Binder substitutions against thiamine biosynthesis protein ThiS

The target is thiamine biosynthesis protein ThiS from Actinomycetes.

Target sequence: MSVLVNGERVELDTGASVRDLLGTLGYPDRGIAVAVDGVVVPKGRWDRLIEDASAIEIVTAVQGG

Starting minibinder sequence: SNNFTPEEIFIAEDLTIFGNIAARSLKEKGLKKEKDIRKEVKRLFKKFVKKNKIKPGDKLAKIPLDELVSHVKSVLKKMQ

Folding the sequences together gives this model.
Amino acid sequence: MSVLVNGERVELDTGASVRDLLGTLGYPDRGIAVAVDGVVVPKGRWDRLIEDASAIEIVTAVQGG
Amino acid sequence: SNNFTPEEIFIAEDLTIFGNIAARSLKEKGLKKEKDIRKEVKRLFKKFVKKNKIKPGDKLAKIPLDELVSHVKSVLKKMQ
Repeated sequence: MSVLVNGERVELDTGASVRDLLGTLGYPDRGIAVAVDGVVVPKGRWDRLIEDASAIEIVTAVQGG
Repeated sequence: SNNFTPEEIFIAEDLTIFGNIAARSLKEKGLKKEKDIRKEVKRLFKKFVKKNKIKPGDKLAKIPLDELVSHVKSVLKKMQ
């Protein structure tokens, strides 16, 4: 299946979760936030399956500045 | 200061996500005039608040539009 991650096309196996995507892309499990189609997905819901053509945002936590 | 409350940390994550979404929309639409940028950021923020069930009393919902626009412009500059 094809999804957008931070505006870039990424191909995934059907049935991949948010957690699977993060692992495949090499993201740590701390200091990040995730949204799927504009909806924030908290860490407790990272087992959520990703649907084809989803737009996913993955960001590092912004420190104060 | 590292003395952020849990609510402030959560707001920073949501604001960072919103900034990416909005900046990408500005880039894709080629919006350059201040009036057009403010209109699009305002539109997208209302949508973000609704989708994420953010209540009017929450600190995130109270962020002034000027601050949102400044944040989004900063993110857009980094995308280029």

Every structure and binding outcome here is a computer prediction, and none has been measured at the bench.

Design 1. I21V and R24V go into the binder's first helix together, and the predicted effect is negative. In the starting design, I21 rests against target E57, while R24 forms a salt bridge with E57, hydrogen bonds to the backbone of target N6 and lies against N6 and G7. The variant cannot be placed reliably on the target. Valine is shorter than either residue and cannot replace arginine's polar bonds, which probably matters, though the two effects cannot be separated. The starting design remains the incumbent.

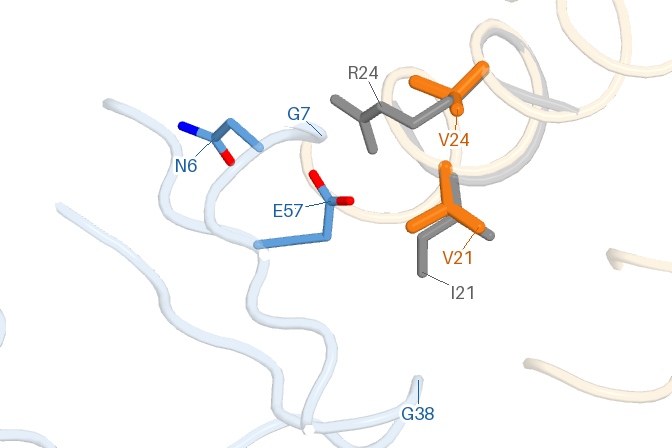
I21V and R24V overlaid on the earlier design's pose, with old side chains in gray, new ones in orange and target N6, G7, G38 and E57 in blue. Here and below, any dashes link polar atoms that lie close in one sampled model; the text goes by what most predictions agree on, which may be fewer bonds.

Design 2. T16A, also in helix 1, is far superior by the score. Both threonine and alanine touch target V59, but with alanine, binder I17 gains a contact with target E57, and binder N20 hydrogen bonds to target N6 and meets V59. A reasonable inference is that removing a branched, partly polar side chain lets the helix settle closer to the target strand. This becomes the incumbent.

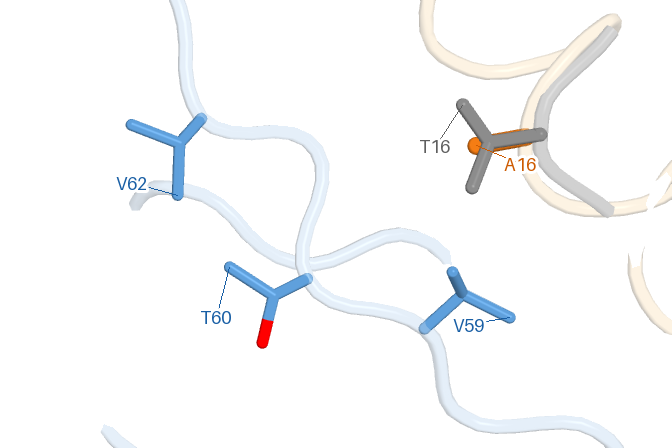
T16A beside target V59, T60 and V62.

Design 3. Pairing E13F with I17M in helix 1 is predicted to be very harmful. Where E13 touches only target A33, F13 spreads over G31, I32, A33, V59, T60 and A61. M17 keeps isoleucine's contacts with target A33, V34, A35, E57 and V59 but loses V40. Further along, binder N20 lets go of target N6 and V59, and binder I21 leaves E57. The pair may shift the helix, gaining contact at one end at the other's expense. Neither substitution is kept from this design.

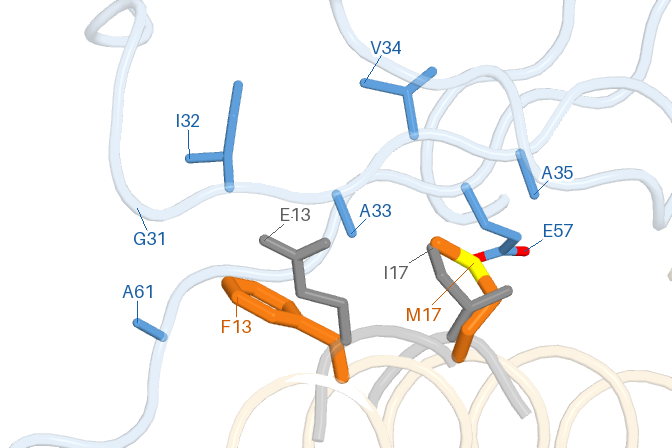
E13F and I17M with target G31, I32, A33, V34, A35, E57 and A61.

Design 4. E13F is now combined with its neighbour D14H, and the predicted effect is positive. F13 extends the old contact with target A33 to I32 and A61, and H14 sits against target V40, which aspartate only grazes. Binder N20 loses its hydrogen bond to target N6. Trading carboxylates for rings plausibly suits this nonpolar surface, although neither substitution is tested alone. The result also casts suspicion on I17M in design 3. The new incumbent carries E13F, D14H and T16A.

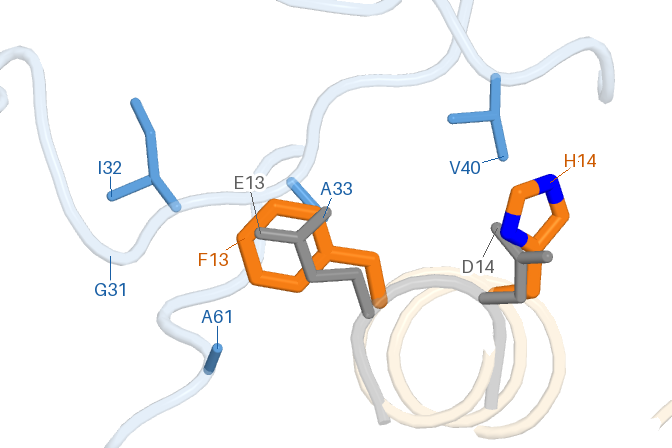
E13F and D14H with target G31, I32, A33, V40 and A61.

Design 5. K51R, in helix 2, is predicted to be harmless but brings no gain. Lysine hydrogen bonds to the backbone of target D37 and leans on V39; arginine keeps the bond and gives up the V39 contact. Either long, basic side chain seems able to serve this target loop. The incumbent keeps K51.

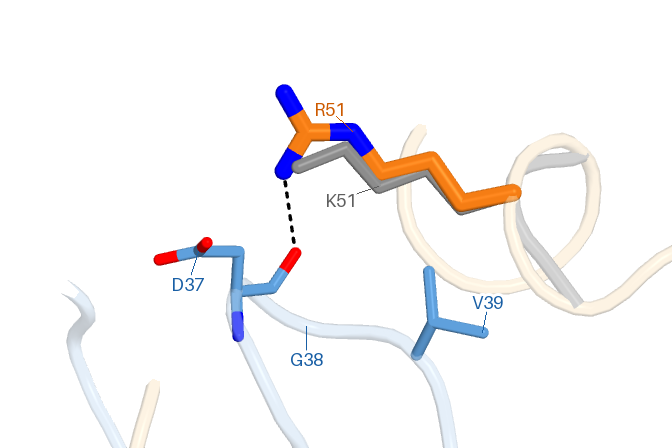
K51R next to target D37, G38 and V39.

Design 6. One residue along helix 2, N52H has a strongly negative predicted effect. Asparagine hydrogen bonds to the backbone of target G38 and V40, and with histidine no dependable complex emerges. Backbone partners demand precise distances and angles, which the bulkier ring probably cannot meet. N52 stays.

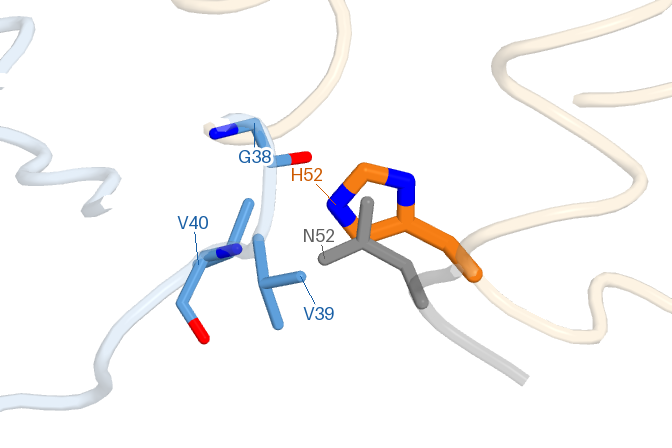
N52H next to target G38, V39 and V40.

Design 7. R24Y, in helix 1, is far inferior by the score. Tyrosine still touches target N6 and hydrogen bonds to its backbone, but arginine's contact with G7 and salt bridge with E57 are gone. The backbone bond alone appears insufficient, pointing to the charge pair as an important part of what R24 supplies.

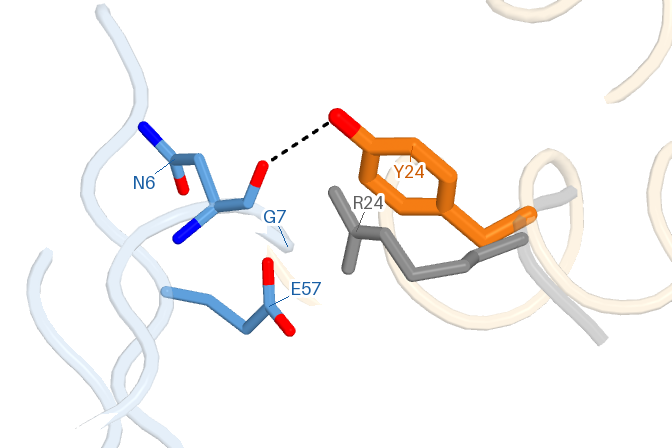
R24Y with target N6, G7 and E57.

Design 8. With R43K in helix 2, the predicted effect is neutral. Neither side chain makes a lasting contact with the target, and the positive charge is conserved, so there is little reason to expect a difference. R43 is retained.

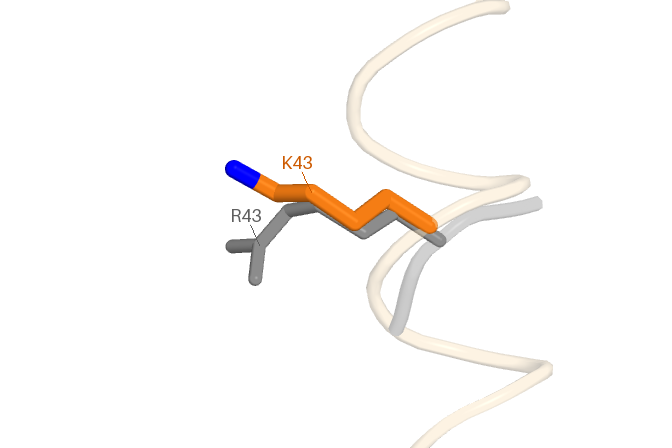
R43K, with no target residue near enough to be drawn.

Design 9. H14L and I21Y, both in helix 1, are together predicted to be very harmful. In the incumbent, H14 lies against target V40 and I21 against target E57; the variant has no trustworthy placement from which to read new contacts. Tyrosine may be too large for the space by E57, or leucine may fit V40 poorly, but the contacts do not say which. Both are discarded.

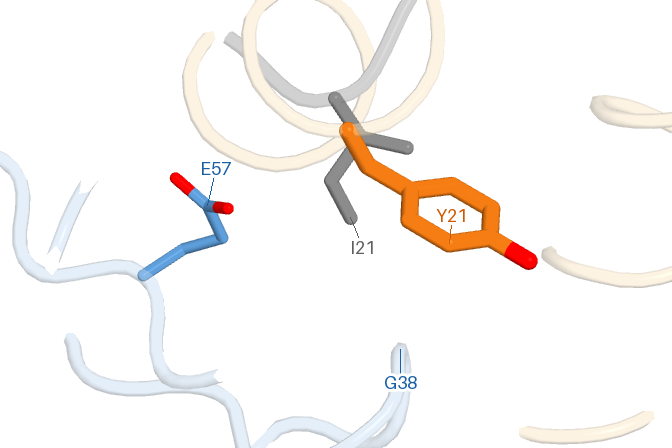
I21Y near target G38 and E57.

Design 10. For R24Q, the predicted effect is strongly negative. Glutamine hydrogen bonds to target E57 in place of the salt bridge and loses arginine's hold on the N6 and G7 loop. This complements design 7: tyrosine keeps part of the loop interaction, glutamine keeps a link to E57, and both fall well short. Arginine's advantage is probably that it has the length and charge to engage loop and strand at once.

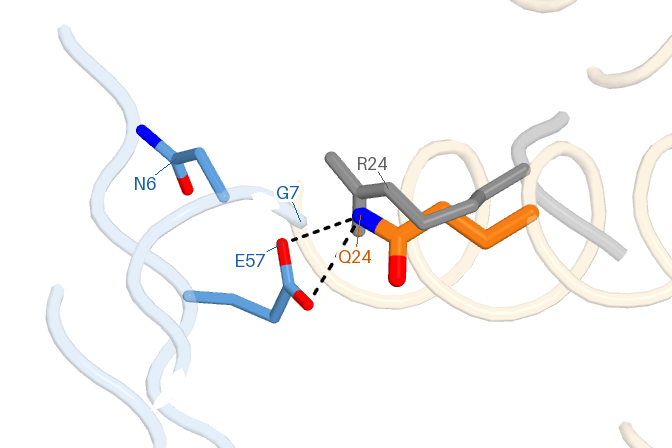
R24Q with target N6, G7 and E57.

Design 11. K78A, in helix 3 near the binder's C terminus, comes out about level with the incumbent. Neither lysine nor alanine engages the target consistently, which likely explains why removing a long, charged side chain is predicted to be harmless. It is not carried forward.

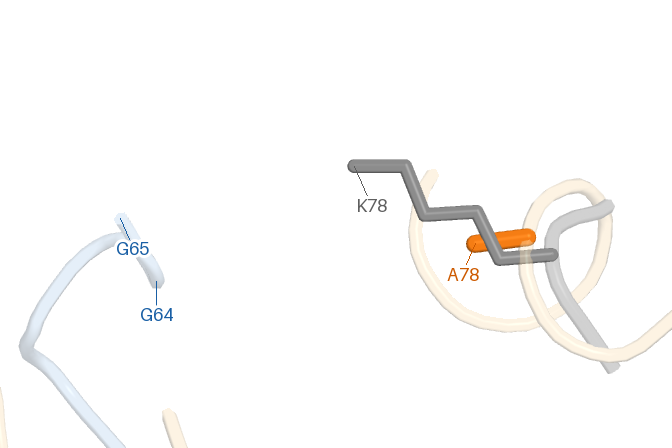
K78A with target G64 and G65.

Design 12. Substituting I17K in the middle of helix 1 gives a design far inferior by the score. Isoleucine lies across the target's strands, touching A33, V34, A35, E57 and V59, whereas the lysine variant finds no convincing binding mode. Burying a charge on this mostly nonpolar patch is probably costly, even with E57 nearby. I17 stays.

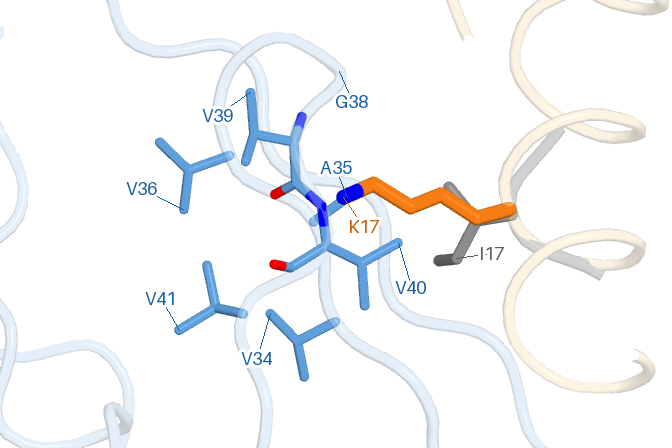
I17K overlaid on the earlier design's pose, with target V34, A35, V36, G38, V39, V40 and V41.

Design 13. I17F and R24N together have a large negative predicted effect. They alter both the central contact with the target's strands and the polar link to target N6 and E57, and the resulting complex is too uncertain to interpret. Asparagine is short and neutral, so the earlier R24 results suggest it could account for the drop alone. Phenylalanine may also crowd the strands, but this design cannot establish that.

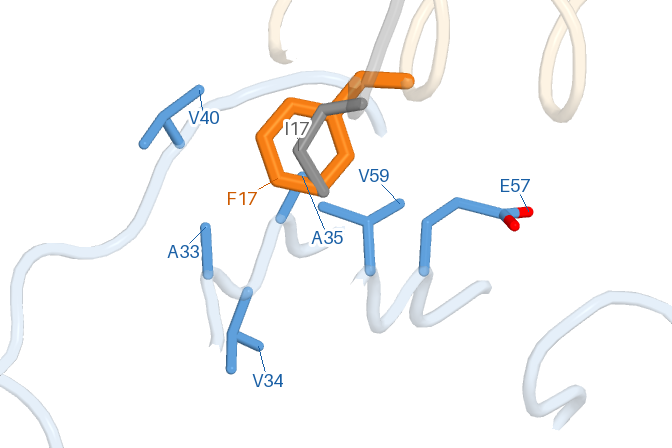
I17F with target A33, V34, A35, V40, E57 and V59.

Design 14. A12I, in helix 1, is predicted to be helpful. Alanine has no persistent contact with the target, while isoleucine reaches A61 and V62 in its C-terminal loop. Binder A16 also picks up target A61. The larger aliphatic side chain seems to extend the hydrophobic interface at its edge, where there is room to add bulk. A12I joins E13F, D14H and T16A in the incumbent.

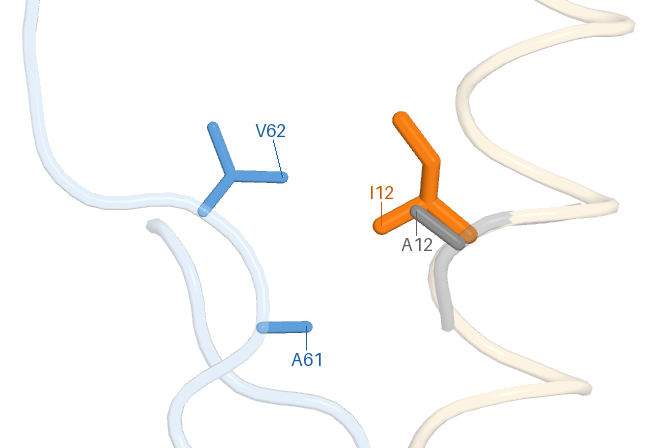
A12I beside target A61 and V62.

Design 15. F4E in the binder's N-terminal loop, combined with R24E in helix 1, is far inferior by the score. F4 rests on target V62, and E4 has no stable contact. E24 hydrogen bonds to the backbone of target G7 but puts a negative charge close to E57, where arginine makes a salt bridge. Binder I12 loses target A61 and V62, and binder F13 loses V62, although binder K51 gains target V39. Charge repulsion and a loosened hydrophobic cluster may both contribute. The incumbent is unchanged.

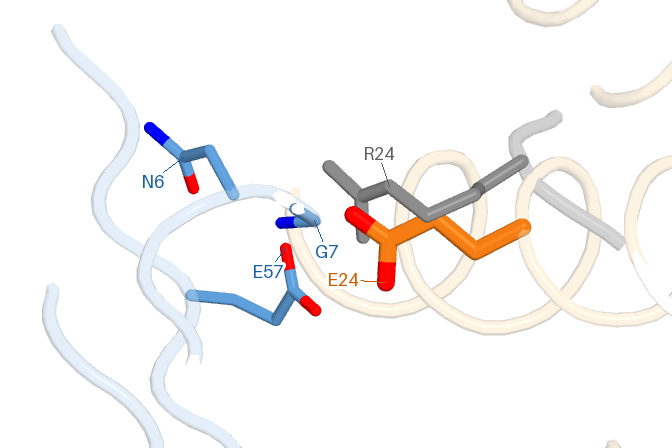
R24E with target N6, G7 and E57.

Design 16. N52V, in helix 2, is predicted to be very harmful. Valine is close to asparagine in size, but its side chain cannot hydrogen bond to the backbone of target G38 and V40, and the variant's position on the target is uncertain. Taken with design 6, this suggests the site needs both polarity and the amide's shape.

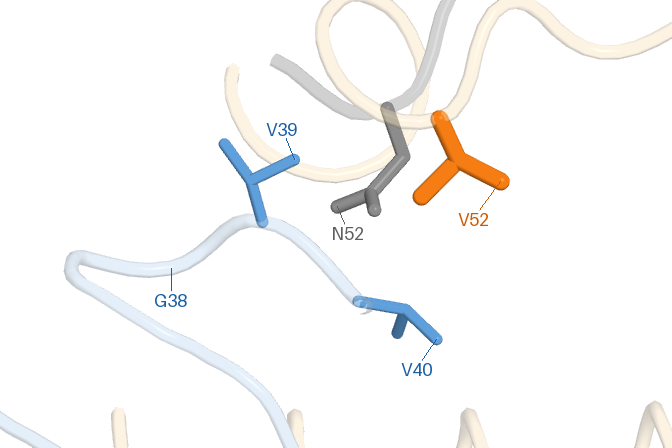
N52V next to target G38, V39 and V40.

Design 17. N52H is tried again, now with A12I present, and the predicted effect is strongly negative. As before, replacing the asparagine that bonds to target G38 and V40 leaves no reliable complex. The added hydrophobic contact on helix 1 apparently cannot compensate, and N52 is kept.

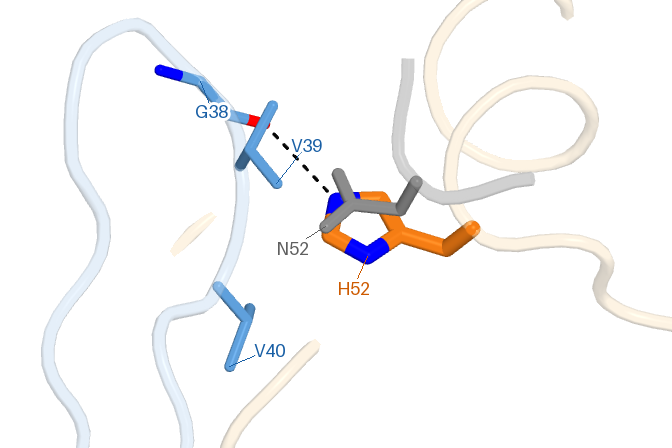
N52H shown with target G38, V39 and V40.

The best overall is design 14, which carries A12I, E13F, D14H and T16A. It is far superior to the starting design by the score, and its interface is predicted with confidence.

Final sequence: SNNFTPEEIFIIFHLAIFGNIAARSLKEKGLKKEKDIRKEVKRLFKKFVKKNKIKPGDKLAKIPLDELVSHVKSVLKKMQ

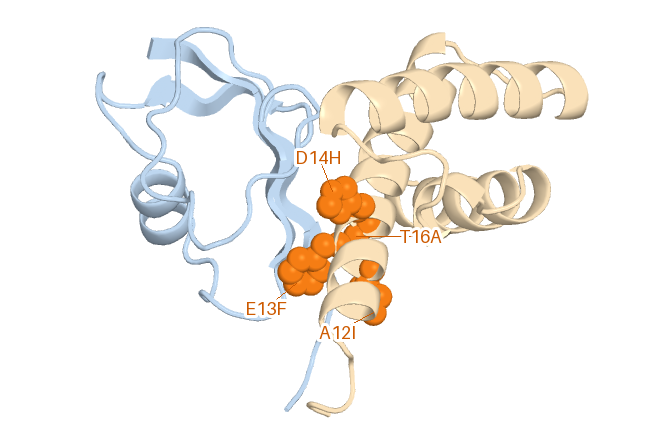
The whole final complex, with the target in pale blue, the binder in pale orange and side chains that differ from the start as orange spheres.

Against ThiS, the predictions favor a largely nonpolar helix face laid across the target's strands. Binder I17 sits at its centre, on target A33, V34, A35, V40 and E57, with binder I21 also on E57. Position 16, facing target V59, does much better as a small alanine than as threonine. Bulk is favored toward the edge, where binder I12 and F13 cover target A61 and V62, and binder F4 joins them at V62. F13 also reaches target I32 and A33, and binder H14 meets target V40, though their benefit is seen only as a pair.

Around that face, the predictions favor specific polar groups. Binder position 24 prefers arginine, which pairs with target E57 while bonding to the N6 backbone, and binder N20 bonds to the same two residues in the final model. Position 52 prefers asparagine for the backbone of target G38 and V40, while position 51 accepts lysine or arginine for the backbone of target D37. The changes to avoid are lysine at 17, neutral or acidic replacements at 24, and histidine or valine at 52. Methionine or phenylalanine at 17, valine or tyrosine at 21, leucine at 14 and glutamate at 4 are suspect, but appear only in double substitutions. The substitutions tried at 43 and 78, which lack steady contact with the target, make little predicted difference.